# Nanobody mutations against a pyridoxamine 5'-phosphate oxidase family protein

The target was a pyridoxamine 5'-phosphate oxidase family protein from Nocardiaceae.

Target sequence: MKSLEEKQQFLSELHVGVLAVGRGDRAPFATPIWYDYTPAGTLRIWTARNSAKAKLIAAAGTFSFVVQDEQPPYKFVRAEGSVVGTTDATNAVTREIARRYVSEEEVPQYVEINEQDDYIIIEMLPERFIGIEG

Starting nanobody, numbered sequentially along its chain: QVQLQESGGGLVQAGGSLRLSCAASRSSISDYNMNWYRQPPGMQRELVATITRYGRINYADSVKGRFTISRDRARNTVYLQMNSLKPEDTGVYYCNALRVADDSAPPLNYWGQGTQVTVSS

A model of the two together, with the target as the first chain:
């Protein structure tokens, strides 16, 4: 087991995470998703307000989120916790998240989406952290 | 996932015109914001023009008034009409599609292979 700080640091690094939320009698909804995270803070998810994923996250109210290395020893962290709320996505936060995943010349495309397509930030609070390297 | 194929590049004299095409397959362009980028020799790739899926159009300052982006949904194709070409317009032009209609995945960019435009003085 690694310290809480090491698990939080791993989550803050660049990954495409897998978000999972429950939905009653159906299989859990699970999807790869862009995010950012600052240690001791919240996960932030950028998505369209009217998307199926936004509705499912809000309905579930809790989440499981996994990030991993794709090479041996396949380090991973799973964060579990609560959906704390949503806000309208600002262009500043949109840039912060997009810069993790795309080049600077591509970032304006995501600002354009944010201005045109009613995007939100979903904040989720990790309450338990599991995993990391063997 | 969408596949993009550019065409219409070539060698042209300064002051001339070219029309680039970006034919899309495997998905409708209606689900995408469509972009043209160019990469001048020895420089970073730069955004030239955007048409969003809702029809909003933006241009780089360097091409305003000379270039026109358009789309034909029936032919699943995006165009870049380039008039009054200058030597500084020389570069590889790339079509780019940003998927905005997929509720289950991060918005991802898809790139064509590019088409060369060379403007001689």
């Amino acid at each position: 087991m690694k310290s809480l700080e090491e698990k939080q640091q791993f989550l803050s690094e660049l990954h495409v995470g897998v978000l999972a939320v429950g939905r009653g009698d159906r299989a859990p909804f699970a999807t790869p998703i862009w995010y950012d995270y600052t240690p001791a803070g919240t996960l932030r998810i950028w998505t369209a307000r009217n998307s199926a994923k936004a509705k499912l996250i809000a309905a579930a109210g809790t989440f499981s989120f996994v990030v991993q290395d794709e090479q041996p020893p396949y380090k991973f962290v799973r964060a579990e916790g609560s959906v704390v709320g949503t806000t309208d996505a600002t262009n500043a936060v949109t840039r912060e998240i997009a810069r993790r995943y795309v080049s600077e010349e591509e970032v304006p495309q995501y600002v354009e989406i944010n201005e045109q397509d009613d995007y939100i930030i979903i904040e989720m609070l990790p309450e338990r952290f599991i995993g990391i390297e063997g | 996932q969408v596949q993009l194929q550019e065409s219409g590049g070539g060698l042209v004299q300064a002051g001339g015109s070219l029309r680039l095409s970006c034919a899309a397959s495997r998905s409708s362009i209606s689900d995408y914001n469509m972009n043209w980028y160019r990469q001048p020799p020895g420089m970073q790739r730069e955004l030239v023009a955007t048409i969003t899926r809702y029809g909003r159009i933006n241009y780089a300052d360097s091409v305003k008034g000379r270039f026109t982006i358009s789309r034909d949904r029936a032919r699943n194709t995006v165009y870049l009409q380039m008039n009054s070409l200058k030597p500084e317009d020389t570069g590889v032009y790339y079509c780019n599609a940003l998927r905005v209609a997929d509720d289950s995945a991060p918005p991802l960019n898809y790139w064509g292979q590019g088409t060369q435009v060379t403007v001689s003085s």

All structures were computed, and every effect on binding reflects how a structure prediction model scored the interface, not a measurement.

## Round 1: R53N, V100G, A105N

Together, R53N, V100G and A105N were predicted to be strongly deleterious. In CDR3, V100 had rested against target I113, while A105 only grazed target T31 and P32. R53, in CDR2, had brushed target D117. The variant could not be placed reliably on the target. Glycine may have cost both hydrophobic contact and loop rigidity, but the starting design was retained without any single cause being isolated.

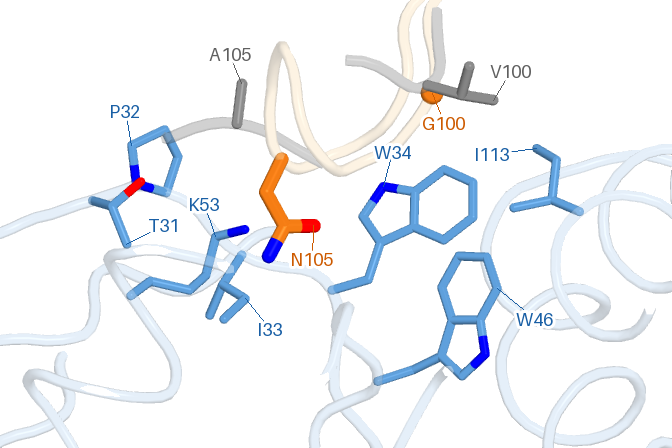
A105N and V100G are shown with target T31, P32, W34 and I113, with old side chains in gray, new ones in orange and target residues in blue. These views use one predicted model apiece and draw its polar contacts as dashes; a bond that most other predictions lack is treated as absent in the text.

## Round 2: N35Y, P107V

Predicted affinity was higher with N35Y and P107V, and both were carried forward. CDR1 position 35 still lay against target Q109, now offering a broad aromatic face. In CDR3, valine kept the proline's contact with target Y110 but lost a backbone hydrogen bond to it and the contact with target W46.

Elsewhere, binder R45 gained a salt bridge to target E105, and binder T50 replaced N58 as a hydrogen-bond partner of target E112. The benefit may have come from this wider resettling.

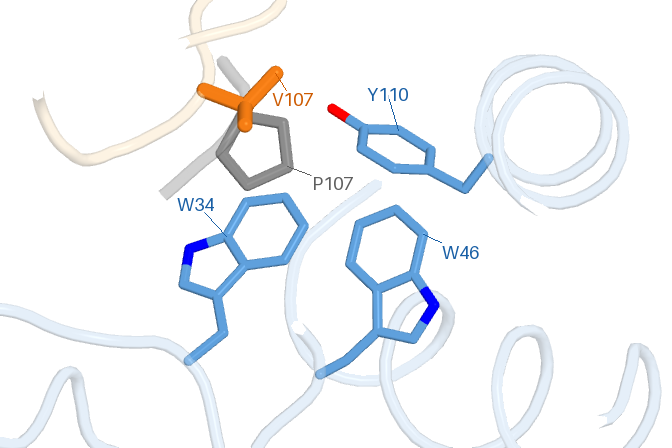
P107V is shown with target W34, W46 and Y110.

## Round 3: N33F, Y35F

The CDR1 pair N33F and Y35F was inferior by the score and was dropped. F33 reached target I113 and D117, where asparagine had only skimmed I113, and F35 stayed against target Q109. However, binder T50 lost its hydrogen bond to target E112, although binder N58 regained one. Placing a nonpolar ring beside an aspartate or removing the tyrosine hydroxyl could have outweighed the added contact.

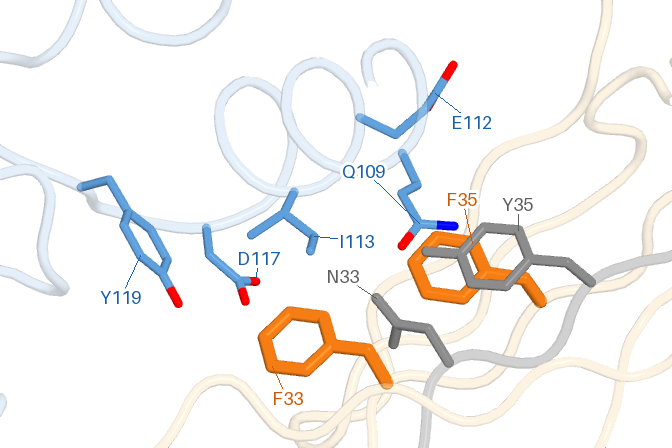
N33F and Y35F are shown with target Q109, E112, I113 and D117.

## Round 4: Y35N, V107P, N109W

Combining Y35N, V107P and N109W was predicted to impair binding severely, and none was kept. The first two restored the starting residues facing target Q109 and Y110. The third replaced a CDR3 asparagine that had hydrogen-bonded to target E106 and Q109. No dependable complex emerged. Because the starting residues had supported one before, the bulky tryptophan was the likeliest cause.

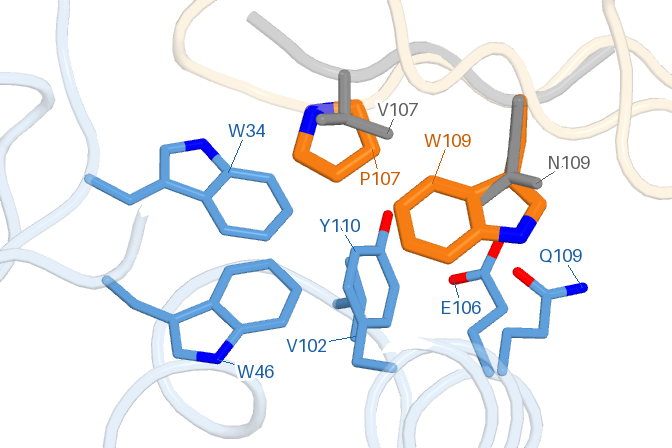
N109W and V107P, laid onto the earlier design's pose, are shown with target W34, E106, Q109 and Y110.

## Round 5: V100L, N109T

V100L with N109T was predicted to improve binding and became the best design so far. V100 had by then only fleeting contact with target Y119, whereas the longer leucine reached target W46 and I113. T109 gave up the asparagine's hydrogen bonds to target E106 and Q109, while binder L98 regained contact with Q109. Better filling of the hydrophobic patch plausibly outweighed the lost polar bonds.

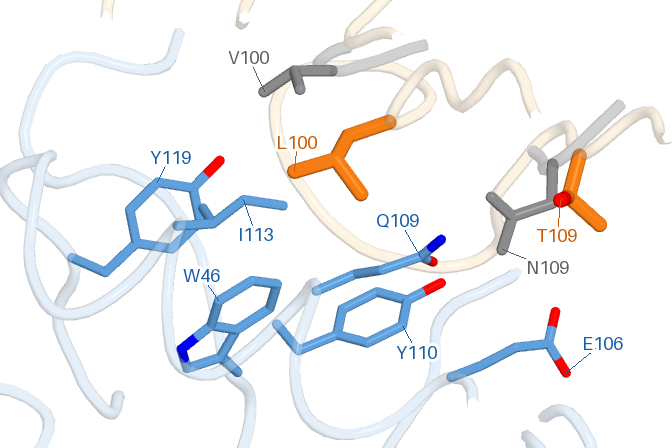
V100L and N109T are shown with target W46, E106, Q109, I113 and Y119.

## Round 6: N33S, L98E, A101T

Predicted affinity fell sharply with N33S, L98E and A101T, so the set was discarded. N33 and A101 had been marginal to the interface, near target I113 and K53 respectively, but CDR3 residue L98 had nestled against target Q109 and Y110. The variant's placement was too uncertain to interpret. A glutamate there would probably bury a charge against an already acidic helix.

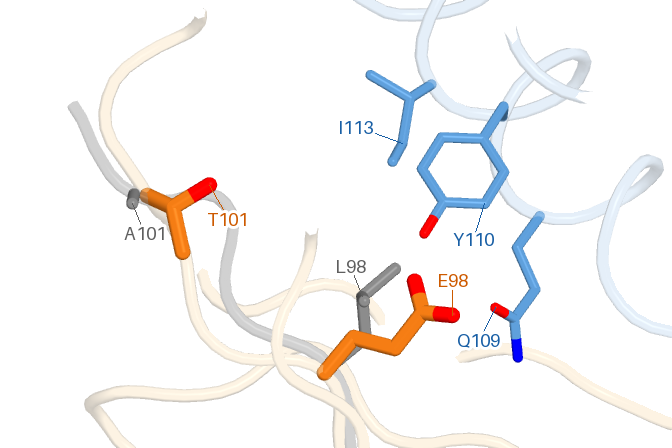
L98E and A101T, overlaid on the earlier design's pose, are shown with target Q109, Y110 and I113.

## Round 7: I57T, A101M, A105G

I57T, A101M and A105G were jointly superior by the score, and all were carried forward. CDR2 position 57 had no lasting target contact either way, and M101, like alanine, merely brushed target K53. G105 traded the alanine's contact with target W34 for light touches along target P32, I33 and W34.

Nearby, binder D103 gained contact with target S51, and binder P106 with target V16. Glycine may have let the loop settle more closely, although the new side chains' own contacts did not explain the gain.

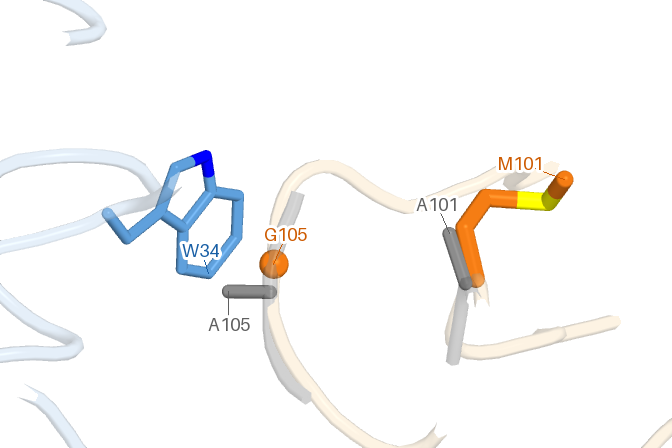
A105G and A101M are shown with target W34.

## Round 8: L100T, P106Y

The pair L100T and P106Y was predicted to be deleterious and was not retained. L100 had spanned target W46, I113 and Y119, but threonine offered only a hydrogen bond to Y119. CDR3 residue P106 had fitted against target V16, P32, I33 and W34, but tyrosine kept only P32. New bonds from binder D102 to target A52 apparently could not offset the thinner hydrophobic contact at both sites.

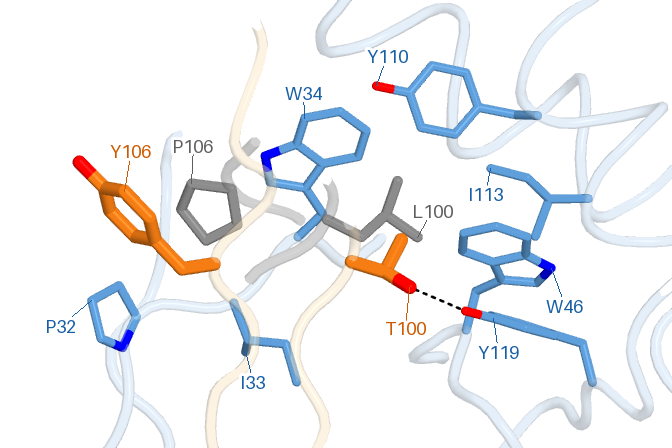
P106Y and L100T are shown with target P32, I33, W34, W46, I113 and Y119.

## Round 9: Y35N, D102L, G105Y

Y35N, D102L and G105Y made the design far inferior by the score and were rejected. They removed the ring beside target Q109, replaced a CDR3 aspartate whose backbone bonded to target K53, and put a large side chain near target P32, I33 and W34. With no trustworthy binding arrangement to inspect, crowding at position 105 remained just one possible explanation.

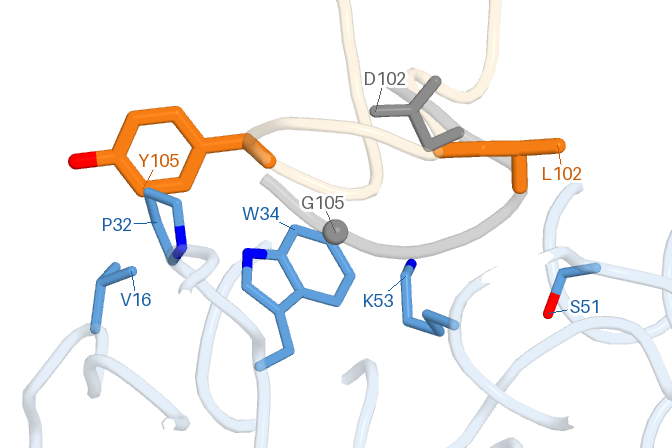
G105Y and D102L are shown with target V16, P32, W34, S51 and K53.

## Round 10: N96F, D102T, D103S

A large drop in predicted affinity followed N96F, D102T and D103S in CDR3, and none was adopted. N96 had hydrogen-bonded to target Q109. D102 and D103 had made backbone-mediated bonds with target K53, T47 and Y119, and D103 also lay against target A48 and S51. The modelled complex became unreliable. Phenylalanine could not reproduce the asparagine's bond, and losing both aspartates may have altered the loop's shape.

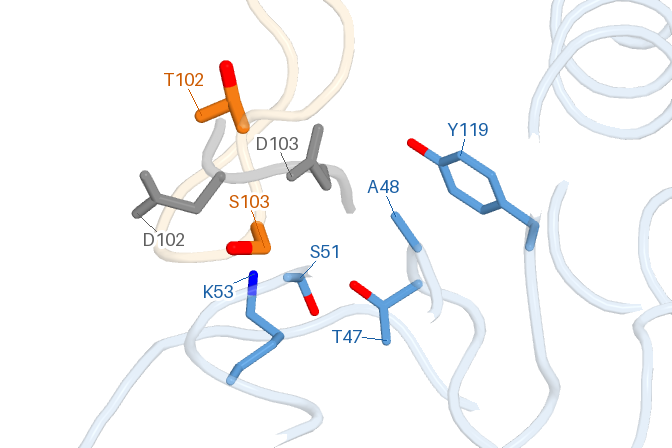
D103S and D102T, laid onto the earlier design's pose, are shown with target T47, A48, S51, K53 and Y119.

## Round 11: Y35F, V107I

Y35F plus V107I was predicted to impair binding, leaving the best design so far unchanged. F35 still met target Q109, and I107 touched target W34 and Y110 as valine had, so these contacts did not explain the decline. Binder D103 lost its backbone bond to target Y119. As in round 3, the bond from binder T50 to target E112 also disappeared, suggesting that the tyrosine hydroxyl indirectly supported this polar network.

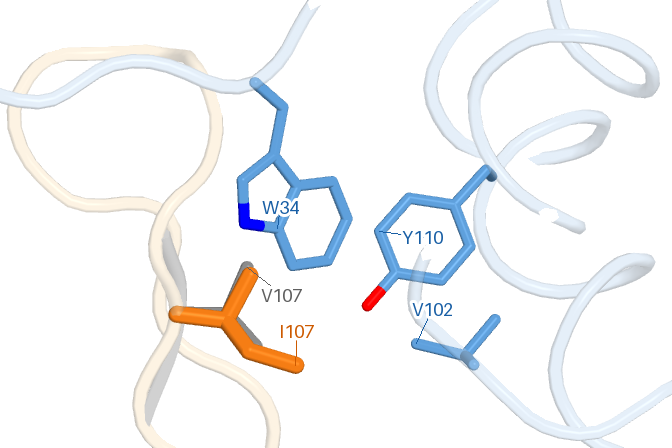
V107I is shown with target W34, V102 and Y110.

## Round 12: Y35H, D103W

Y35H and D103W were predicted to be highly deleterious and were set aside. Histidine put a smaller ring opposite target Q109, while tryptophan replaced an aspartate tucked among target T47, A48, S51 and Y119. The variant found no credible position on the target. The indole may have been too large for that polar site, though Y35H could also have contributed.

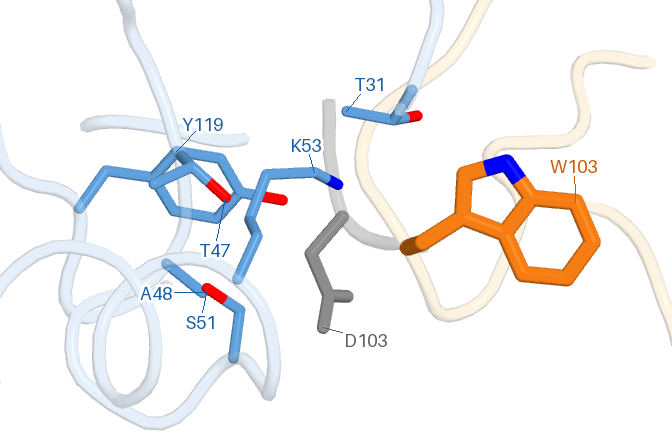
D103W, overlaid on the earlier design's pose, is shown with target T47, A48, S51 and Y119.

## Round 13: L100F, T109I

With L100F and T109I, predicted affinity was lower, so neither was kept. F100 retained target W46 and I113 but exchanged target Y119 for Y110. I109 pressed against target E106, which threonine had only skirted. Binder D102 gained a salt bridge to target K53, while binder P106 lost target V16. The rigid ring may have displaced the loop, or isoleucine may have suited its acidic neighbor poorly.

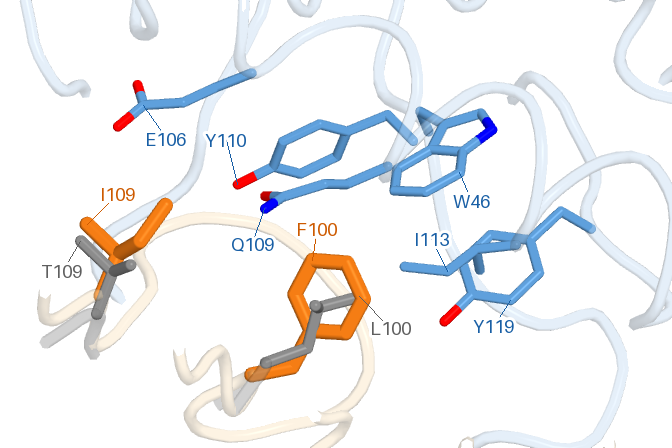
L100F and T109I are shown with target W46, E106, Y110, I113 and Y119.

## Round 14: L98T, G105V

The variant carrying L98T and G105V was inferior by the score and went no further. T98 hydrogen-bonded to target Q109 but lacked leucine's nonpolar contact with it and with target Y110. V105 leaned on target I33 and W34 more than glycine had. Meanwhile, binder L100 lost target Y119, and binder D103 lost target T47 and A48, suggesting that the new contacts came at the expense of the loop's overall fit.

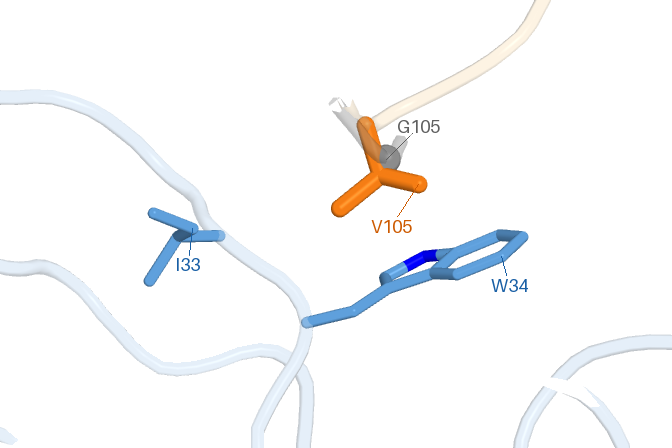
G105V is shown with target I33 and W34.

## Round 15: L100V, V107P

Restoring two starting residues through L100V and V107P was predicted to impair binding greatly, and the reversions were discarded. Of leucine's three target partners, V100 kept only I113. P107 recovered target W46 and its backbone bond to target Y110 but lost target W34.

The nanobody moved on the target, and binder D102 and D103 lost their backbone bonds to target K53 and T47. This supported the joint value of L100 and V107 without separating their contributions.

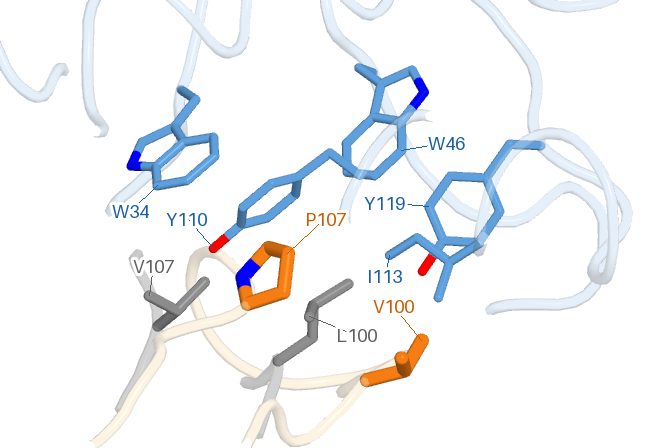
V107P and L100V are shown with target W34, W46, Y110, I113 and Y119.

## Round 16: R56K, L100W, S104H

R56K, L100W and S104H lowered predicted affinity and were not carried forward. In CDR2, lysine lost the arginine's salt bridge to target D117. In CDR3, histidine lost the serine's contact with target T47 and hydrogen bond to target K53. W100 reached target W34, W46, Y110 and I113 and hydrogen-bonded to target Y119, yet binder D103 lost its hold on target T47, A48 and Y119. The extra aromatic contact apparently did not repay the polar losses.

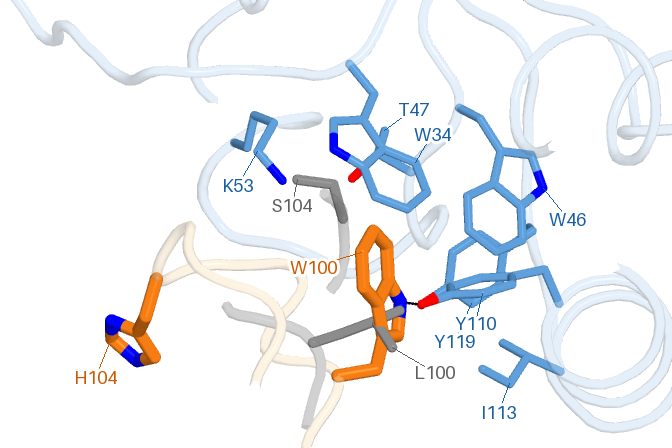
L100W and S104H are shown with target W34, W46, T47, K53, Y110, I113 and Y119.

## The resulting design

The overall best came from round 7 and carried N35Y, I57T, V100L, A101M, A105G, P107V and N109T. It was far superior to the start by the score, with a confidently predicted interface.

Final sequence: QVQLQESGGGLVQAGGSLRLSCAASRSSISDYNMYWYRQPPGMQRELVATITRYGRTNYADSVKGRFTISRDRARNTVYLQMNSLKPEDTGVYYCNALRLMDDSGPVLTYWGQGTQVTVSS

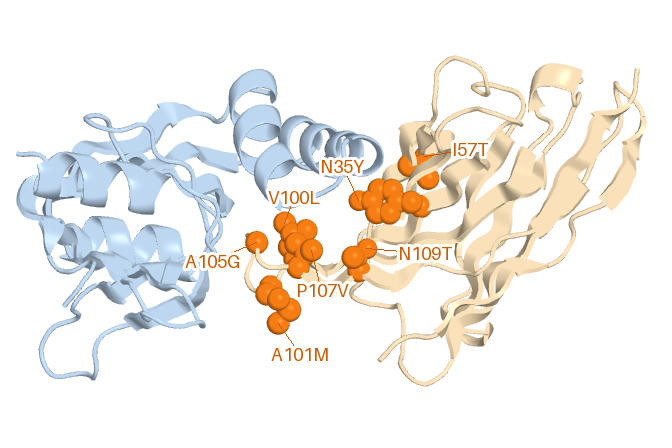
The whole final complex is shown with the target in pale blue, the binder in pale orange and the side chains that differ from the start as orange spheres.

## What this target wants from a binder

Because mutations were always combined, preferences at single positions remain inferences. The predictions favored moderately sized nonpolar side chains along CDR3: L98 against target Q109 and Y110, L100 across target W46, I113 and Y119, P106 against target V16 and P32 to W34, and V107 beside target W34 and Y110. Between them, D102, D103, S104 and a small residue at 105 suited the loop's approach to target T47, A48, S51 and K53.

On the target's acidic helix, the predictions favored mostly polar partners. Binder Y35, Y37 and N96 met target Q109, and binder T50 and N58 bonded to target E112. Binder R45 and R56 formed salt bridges with target E105 and the nearby loop residue D117, respectively.

The combinations to avoid, by these predictions, were those that replaced Y35, put polar residues at 98, made 100 smaller or aromatic, or added bulk at 103 through 107 or at 109. New local contacts were generally not favored when the surrounding hydrogen bonds and loop fit were lost.